The starting design is a 92-residue helical minibinder that lies against helices of its target, the cell division protein ZapA from Stenotrophomonas.

Target sequence: MTPSELEARFAQYDERIAALEAEKQANSWFTLAVIGSHPDTEMLLEVVRAAIQTLRGKTSSEAPAGVAAATVLRLLEIERQILKAQQSRQELAEAAEAERLLEQQRAGSEQER

Starting binder: SRVRRLFVAKLERRYEEYKREAAELAARAGESEELAVGIIQSLLPAFGALLPVLVGQAKTAEEFEKVYVTLSLNGDEIEDFIEAVQEKMRRR

Structure prediction before any mutation:
Amino acid sequence: MTPSELEARFAQYDERIAALEAEKQANSWFTLAVIGSHPDTEMLLEVVRAAIQTLRGKTSSEAPAGVAAATVLRLLEIERQILKAQQSRQELAEAAEAERLLEQQRAGSEQER
Amino acid sequence: SRVRRLFVAKLERRYEEYKREAAELAARAGESEELAVGIIQSLLPAFGALLPVLVGQAKTAEEFEKVYVTLSLNGDEIEDFIEAVQEKMRRR
Repeated sequence: MTPSELEARFAQYDERIAALEAEKQANSWFTLAVIGSHPDTEMLLEVVRAAIQTLRGKTSSEAPAGVAAATVLRLLEIERQILKAQQSRQELAEAAEAERLLEQQRAGSEQER
Repeated sequence: SRVRRLFVAKLERRYEEYKREAAELAARAGESEELAVGIIQSLLPAFGALLPVLVGQAKTAEEFEKVYVTLSLNGDEIEDFIEAVQEKMRRR
């Protein structure tokens, strides 16, 4: 294989890597949109945690060790994202409740006058 | 509503800070960080353009919650990516 042929082969692989990175980014955006809009994040947590537990129960002889470990790491990231979504919802809910209580206090004070 | 305005302002401040940090990383990036910094600088303008559109389309409290949580999650991912690049630069 000539140096030119080798350079062409590397350029081909670079294109394939870039395509995989683009697909990963699109899937990540879709996943975050699903998590952010999902009506039952407790169920999402249960499913993700069960998948993590199942994969950790398998040996390297059942799947390539590197793939299984990388999959668990990605699922742990998804679990963290679900927990962050729950936290963000809680923060917004707490702010809304505080505002509601302040409105009730103002209305009550005006009524007592 | 006042809560909506406060939380939109939080998102806006976060994304402005990320833009400033990304520009600082771009000024300091060597060959080993070029790809990562390029990705950050491509994503931030896209999210900055989407924020006012998605917030403007959210008419109910439930719609705003979904938009806010989604944009907050994306912000958290950008922040983690920026921090990873900063840590890499500290180690060289």

The binder's third helix supplies most of the interface, setting Val69 and Leu73 against a target surface that includes Leu32, Ile35, Gly36 and Ala85. Its first helix meets the target from Glu91 to Glu99, and its second touches target Trp29. All structures and outcomes here are computed, not measured. Each round mutates the current lead, initially this design.

Is the F64V plus S72N variant predicted to bind the target worse?

Result: Yes, worse. In the lead's third helix, Phe64 rests on target Leu92 and Ser72 hydrogen-bonds to target Ser88. The variant cannot be placed reliably, and neither mutation can be singled out.

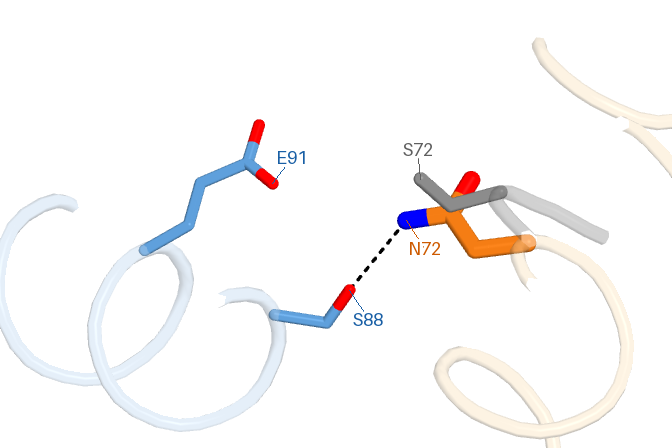
S72N beside target Ser88 and Glu91, with the old side chain gray, the new one orange and target residues blue. Only one of the repeated predictions is pictured each time, with dashes for its possible hydrogen bonds; the discussion ignores those that don't recur across predictions.

Better, worse or tie: what is the prediction for D76K?

Result: Worse. Binder Asp76 lies against target Lys84, whereas lysine finds no lasting partner, and binder Asp80 loses its salt bridge to Lys84. A positive charge is probably unwelcome beside that lysine.

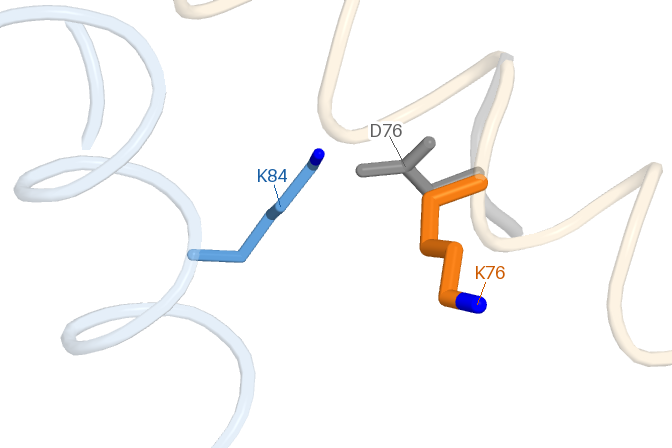
D76K beside target Lys84.

Would ordering R2N be expected to give me a better binder?

Result: No, an equivalent one, so the lead stays. The first-helix salt bridge to target Glu99 becomes a backbone hydrogen bond. Binder Phe47 and Asp80 also let go of target Trp29 and Lys84, at no evident net cost.

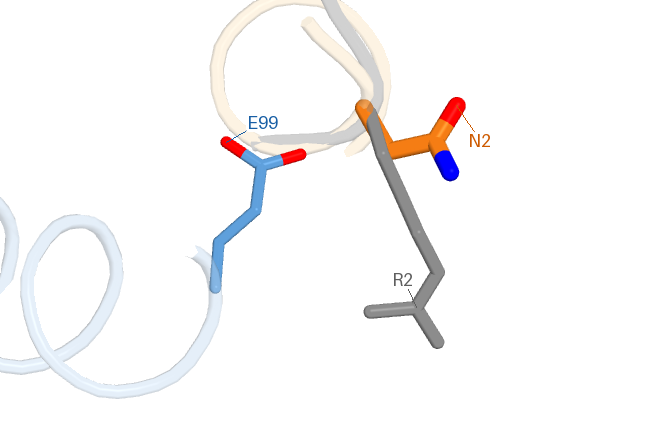
R2N beside target Glu99.

Would K66L be preferred over the current lead for engaging the target?

Result: No, the lead is predicted to bind far better. Binder Lys66 sits against target Ser37, and with leucine no dependable binding arrangement emerges. This third-helix site may need a polar side chain.

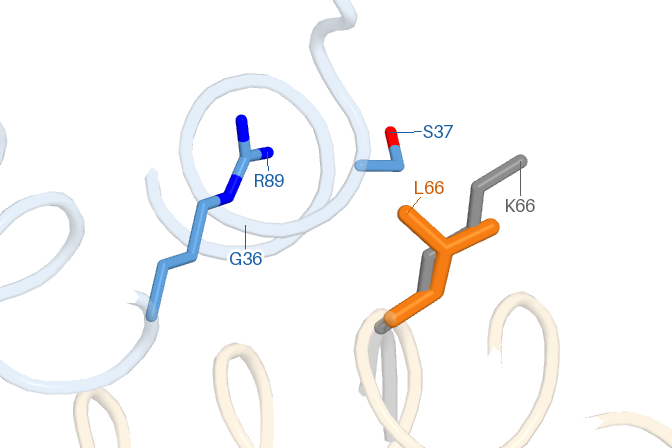
K66L with target Gly36, Ser37 and Arg89.

Compared with the current lead, does L43F plus E65W improve predicted binding?

Result: No, it declines sharply. In the lead, second-helix Leu43 grazes target Gln25 and Trp29, while third-helix Glu65 lies on target Arg89 and Leu92. The aromatic replacements may be too bulky, but the variant's placement is too uncertain to tell.

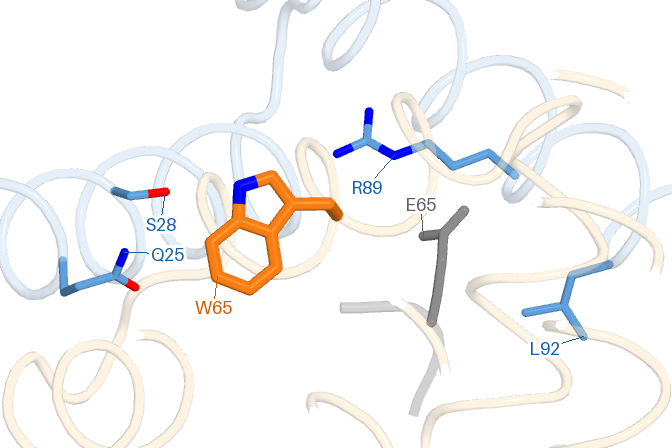
E65W, overlaid on the earlier design's pose, with target Gln25, Ser28, Arg89 and Leu92.

Is F81E expected to weaken binding?

Result: No, predicted binding is far better, and this becomes the lead. Third-helix Phe81 has no consistent target contact, while glutamate just reaches target Lys24; binder Phe47 leaves target Trp29. Trading an unused hydrophobic ring for an acid near lysine plausibly helps, though so light a contact hardly explains so large a gain.

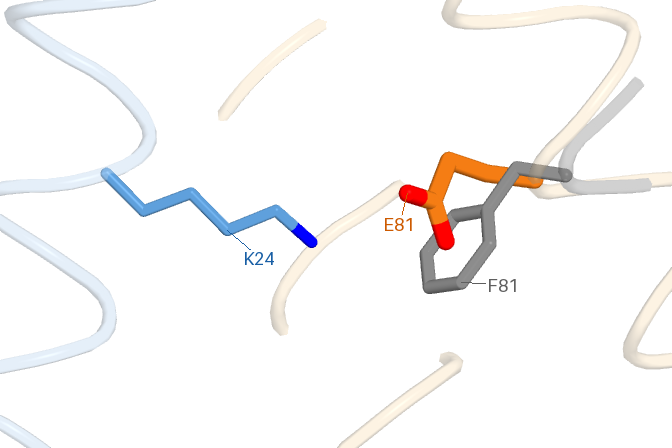
F81E beside target Lys24.

Which tag fits N74Q: better, worse or tie?

Result: Better, by prediction, and it is carried forward. Binder Asn74 touches target Trp29, and the longer glutamine reaches Leu32 as well, perhaps covering this hydrophobic patch more fully. Binder Ala46 also meets Trp29, and binder Glu77 trades a hydrogen bond with target Gln81 for one with Ser28.

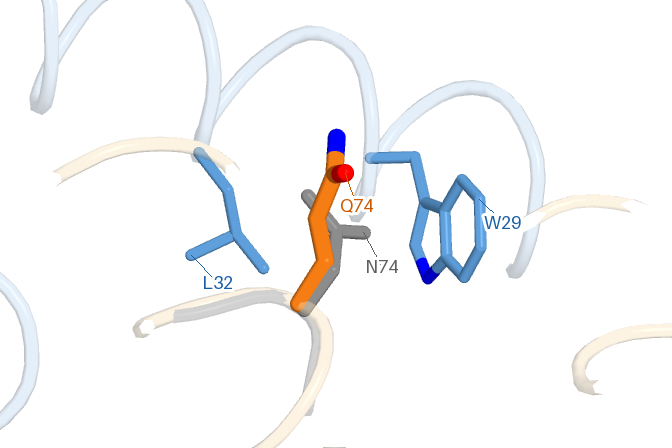
N74Q with target Trp29 and Leu32.

If I order E65L, should I expect a better binder than I have now?

Result: No, a worse one. Both side chains lie against target Arg89 and Leu92, so the contacts alone do not explain the drop. Glutamate's negative charge may suit the neighboring arginine.

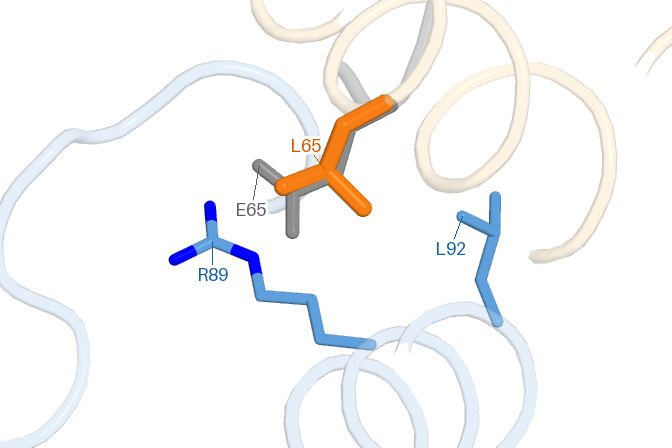
E65L with target Arg89 and Leu92.

Would the predictions prefer F7I to the current lead?

Result: No, they favor the lead. First-helix Phe7 spreads across target Glu91, Leu92 and Ala95, while isoleucine only brushes Leu92, suggesting that the ring's reach matters. At target Ser88, binder Tyr68 takes over from Val69.

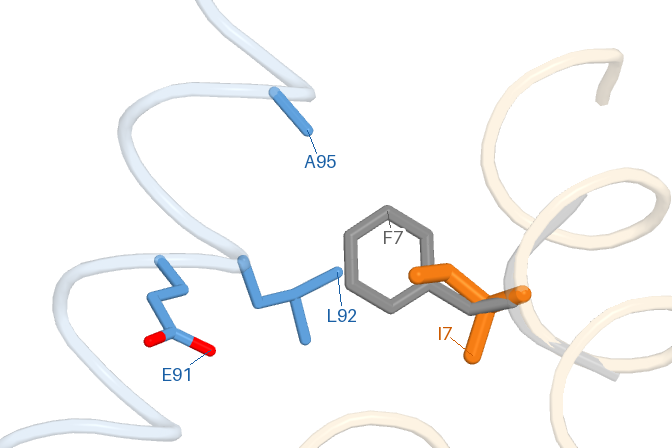
F7I with target Glu91, Leu92 and Ala95.

Could you tell me whether V3E plus K66Q improves binding?

Result: No, predicted binding falls steeply. Binder Val3 nestles against target Ala95 and Glu99, and glutamate there probably repels Glu99. Binder Gln66 still touches target Ser37. Binder Glu65 gains a salt bridge to target Arg89, but Val69 loses target Ser88 and Arg89. This round cannot separate the two mutations.

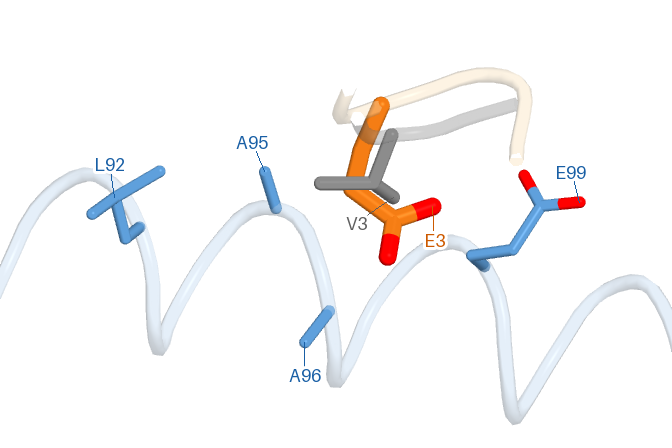
V3E with target Leu92, Ala95, Ala96 and Glu99.

Is F7H plus E77V going to bind worse in the prediction?

Result: Yes, worse. Binder His7 keeps target Leu92 but misses Glu91 and Ala95. Binder Glu77 hydrogen-bonds to target Ser28 and Trp29 and leans on Leu32; valine cannot make such side-chain bonds and merely skims target Leu32 and Gln81. Binder Ala46 also leaves Trp29. Either mutation could be responsible.

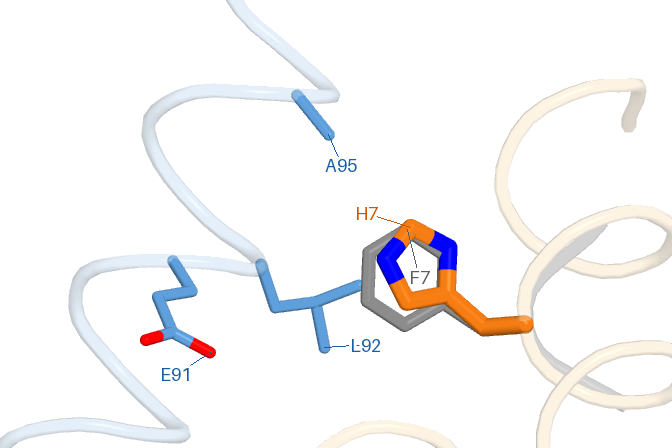
F7H with target Glu91, Leu92 and Ala95.

How should T70S be tagged: better, worse or tie?

Result: Worse, as computed. Third-helix Thr70 sits on target Ala33, while serine makes only glancing contact with Leu32, Ala33, Gly36 and Ser37. Threonine's extra methyl group likely provides the snug fit.

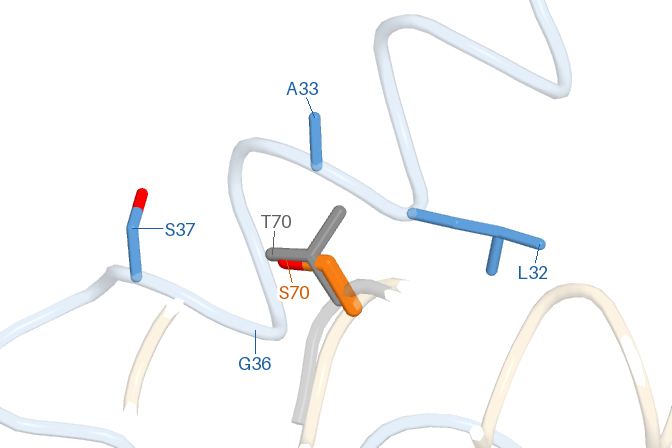
T70S with target Leu32, Ala33, Gly36 and Ser37.

Would ordering L50F plus F64I get me a better binder?

Result: No, one predicted to be far worse. Second-helix residue 50 touches target Trp29 either way, but binder Ile64 loses phenylalanine's hold on target Leu92. New backbone hydrogen bonds from binder Arg2 and Val3 to target Glu99 apparently do not compensate. Both rounds that shrink Phe64 fare badly, though neither changes it alone.

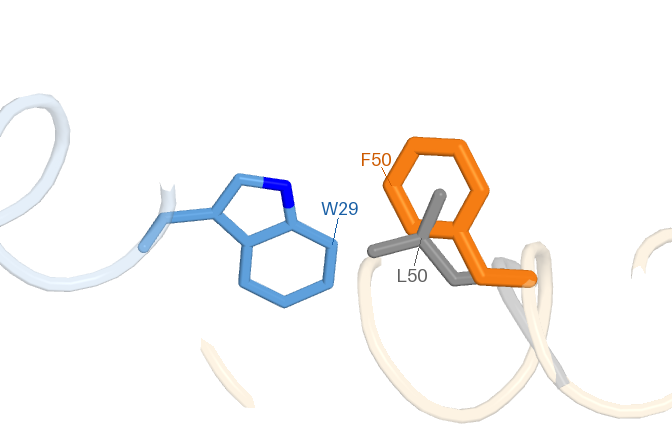
L50F beside target Trp29.

Would E81D be favored over the current lead?

Result: No, neither is predicted to bind better, and Glu81 stays. In this lead it lightly touches target Gln25, while the shorter aspartate has no regular partner. The tie suggests that being acidic, or simply shedding phenylalanine, matters more than a particular contact.

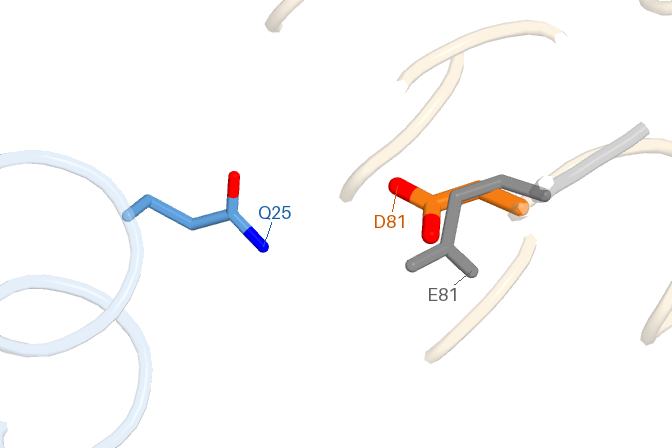
E81D beside target Gln25.

Against the current lead, does R2K improve modelled binding?

Result: No, it is on a par, and Arg2 stays. Lysine gives up the salt bridge to target Glu99 and sits near the similarly charged target Arg106. As with R2N, the bridge appears dispensable.

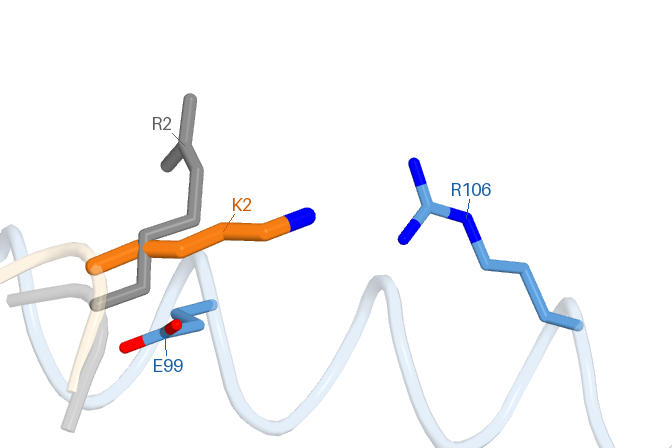
R2K with target Glu99 and Arg106.

Is I39V plus E77H expected to bind the target worse?

Result: No, better, and both mutations join the lead. Second-helix Val39 keeps isoleucine's contacts with target Glu21 and Gln25. Binder residue 77 stays on target Leu32 but now hydrogen-bonds to Gln25 instead of Ser28 and Trp29, while binder Ala46 leaves Trp29. The new bond may help, but neither mutation is tested alone.

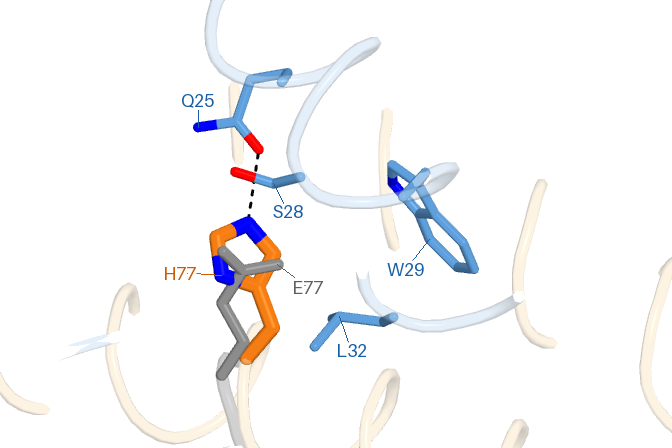
E77H with target Gln25, Ser28, Trp29 and Leu32.

Better, worse or tie: where is V3T plus E65L predicted to fall?

Result: Far worse. Binder Thr3 hydrogen-bonds to target Glu99 but loses valine's fit against Ala95, and binder Leu65 retains only target Arg89. The binder's Arg2 salt bridge goes, as do its Phe7 contact with target Glu91 and Leu73 contact with target Lys84. E65L alone hurts an earlier lead less, so V3T may add to the damage.

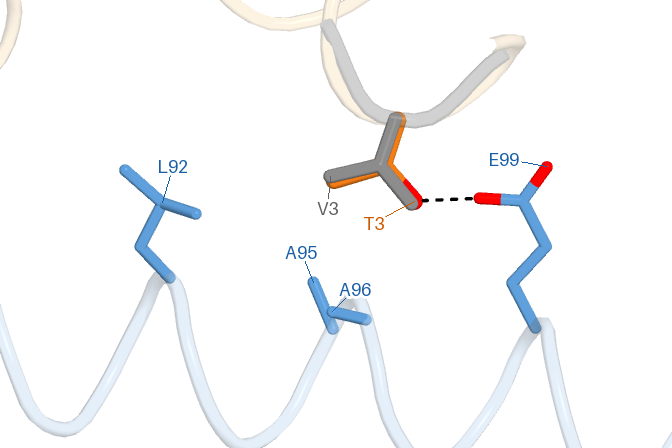
V3T with target Leu92, Ala95, Ala96 and Glu99.

Would S72K be preferred for engaging the target?

Result: No, predicted binding is about equal, so the lead stands. Serine and lysine alike only graze target Ser88, suggesting a peripheral position in this lead. Binder Ile78 gains contact with target Trp29 without evident benefit.

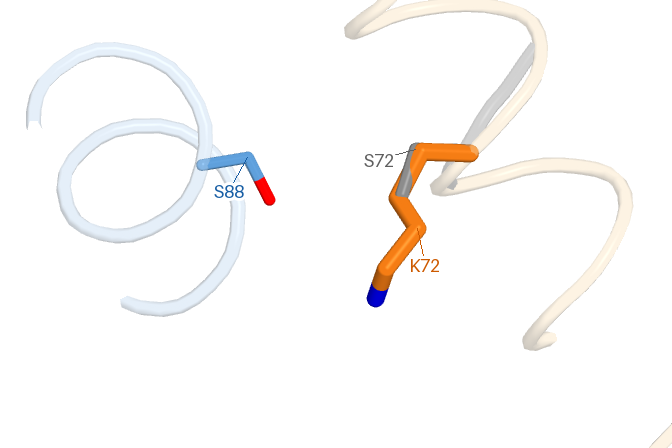
S72K beside target Ser88.

The best design overall carries I39V, N74Q, E77H and F81E. It is predicted to bind far better than the start, with a confidently modelled interface.

Final binder: SRVRRLFVAKLERRYEEYKREAAELAARAGESEELAVGVIQSLLPAFGALLPVLVGQAKTAEEFEKVYVTLSLQGDHIEDEIEAVQEKMRRR

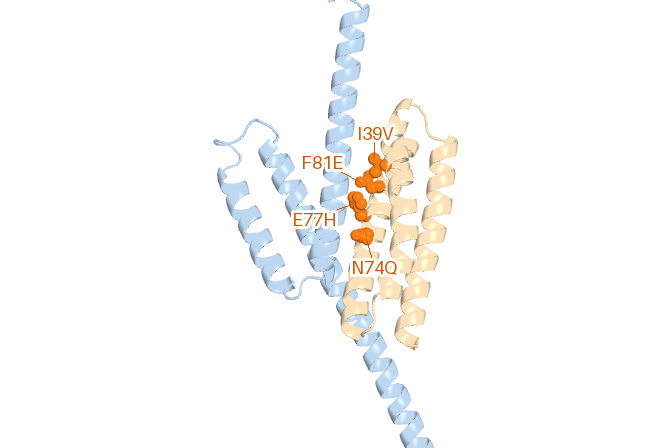
The final complex, with the target pale blue, the binder pale orange and side chains that differ from the start as orange spheres.

What does this target want from a binder?

The predictions favor a third helix with hydrophobic Val69 and Leu73 at its center, although neither is mutated here, and Thr70 fitted against target Ala33. Around target Trp29 and Leu32 they favor binder Gln74, alongside the second helix's Leu43 and Leu50. Near target Gln25 they favor an acid at binder position 81 and a hydrogen-bonding His77, together with Val39.

Along target Leu92 and Ala95, they favor binder Phe7 and Glu65 and, on the weaker evidence of paired mutations, aromatic Phe64 and small, nonpolar Val3. Binder positions 2 and 72 tolerate the single changes tried.

The predictions argue against leucine at binder positions 65 or 66, against trimming Phe7 or Thr70, and against like charges such as binder Lys76 near target Lys84 or, probably, binder Glu3 near target Glu99.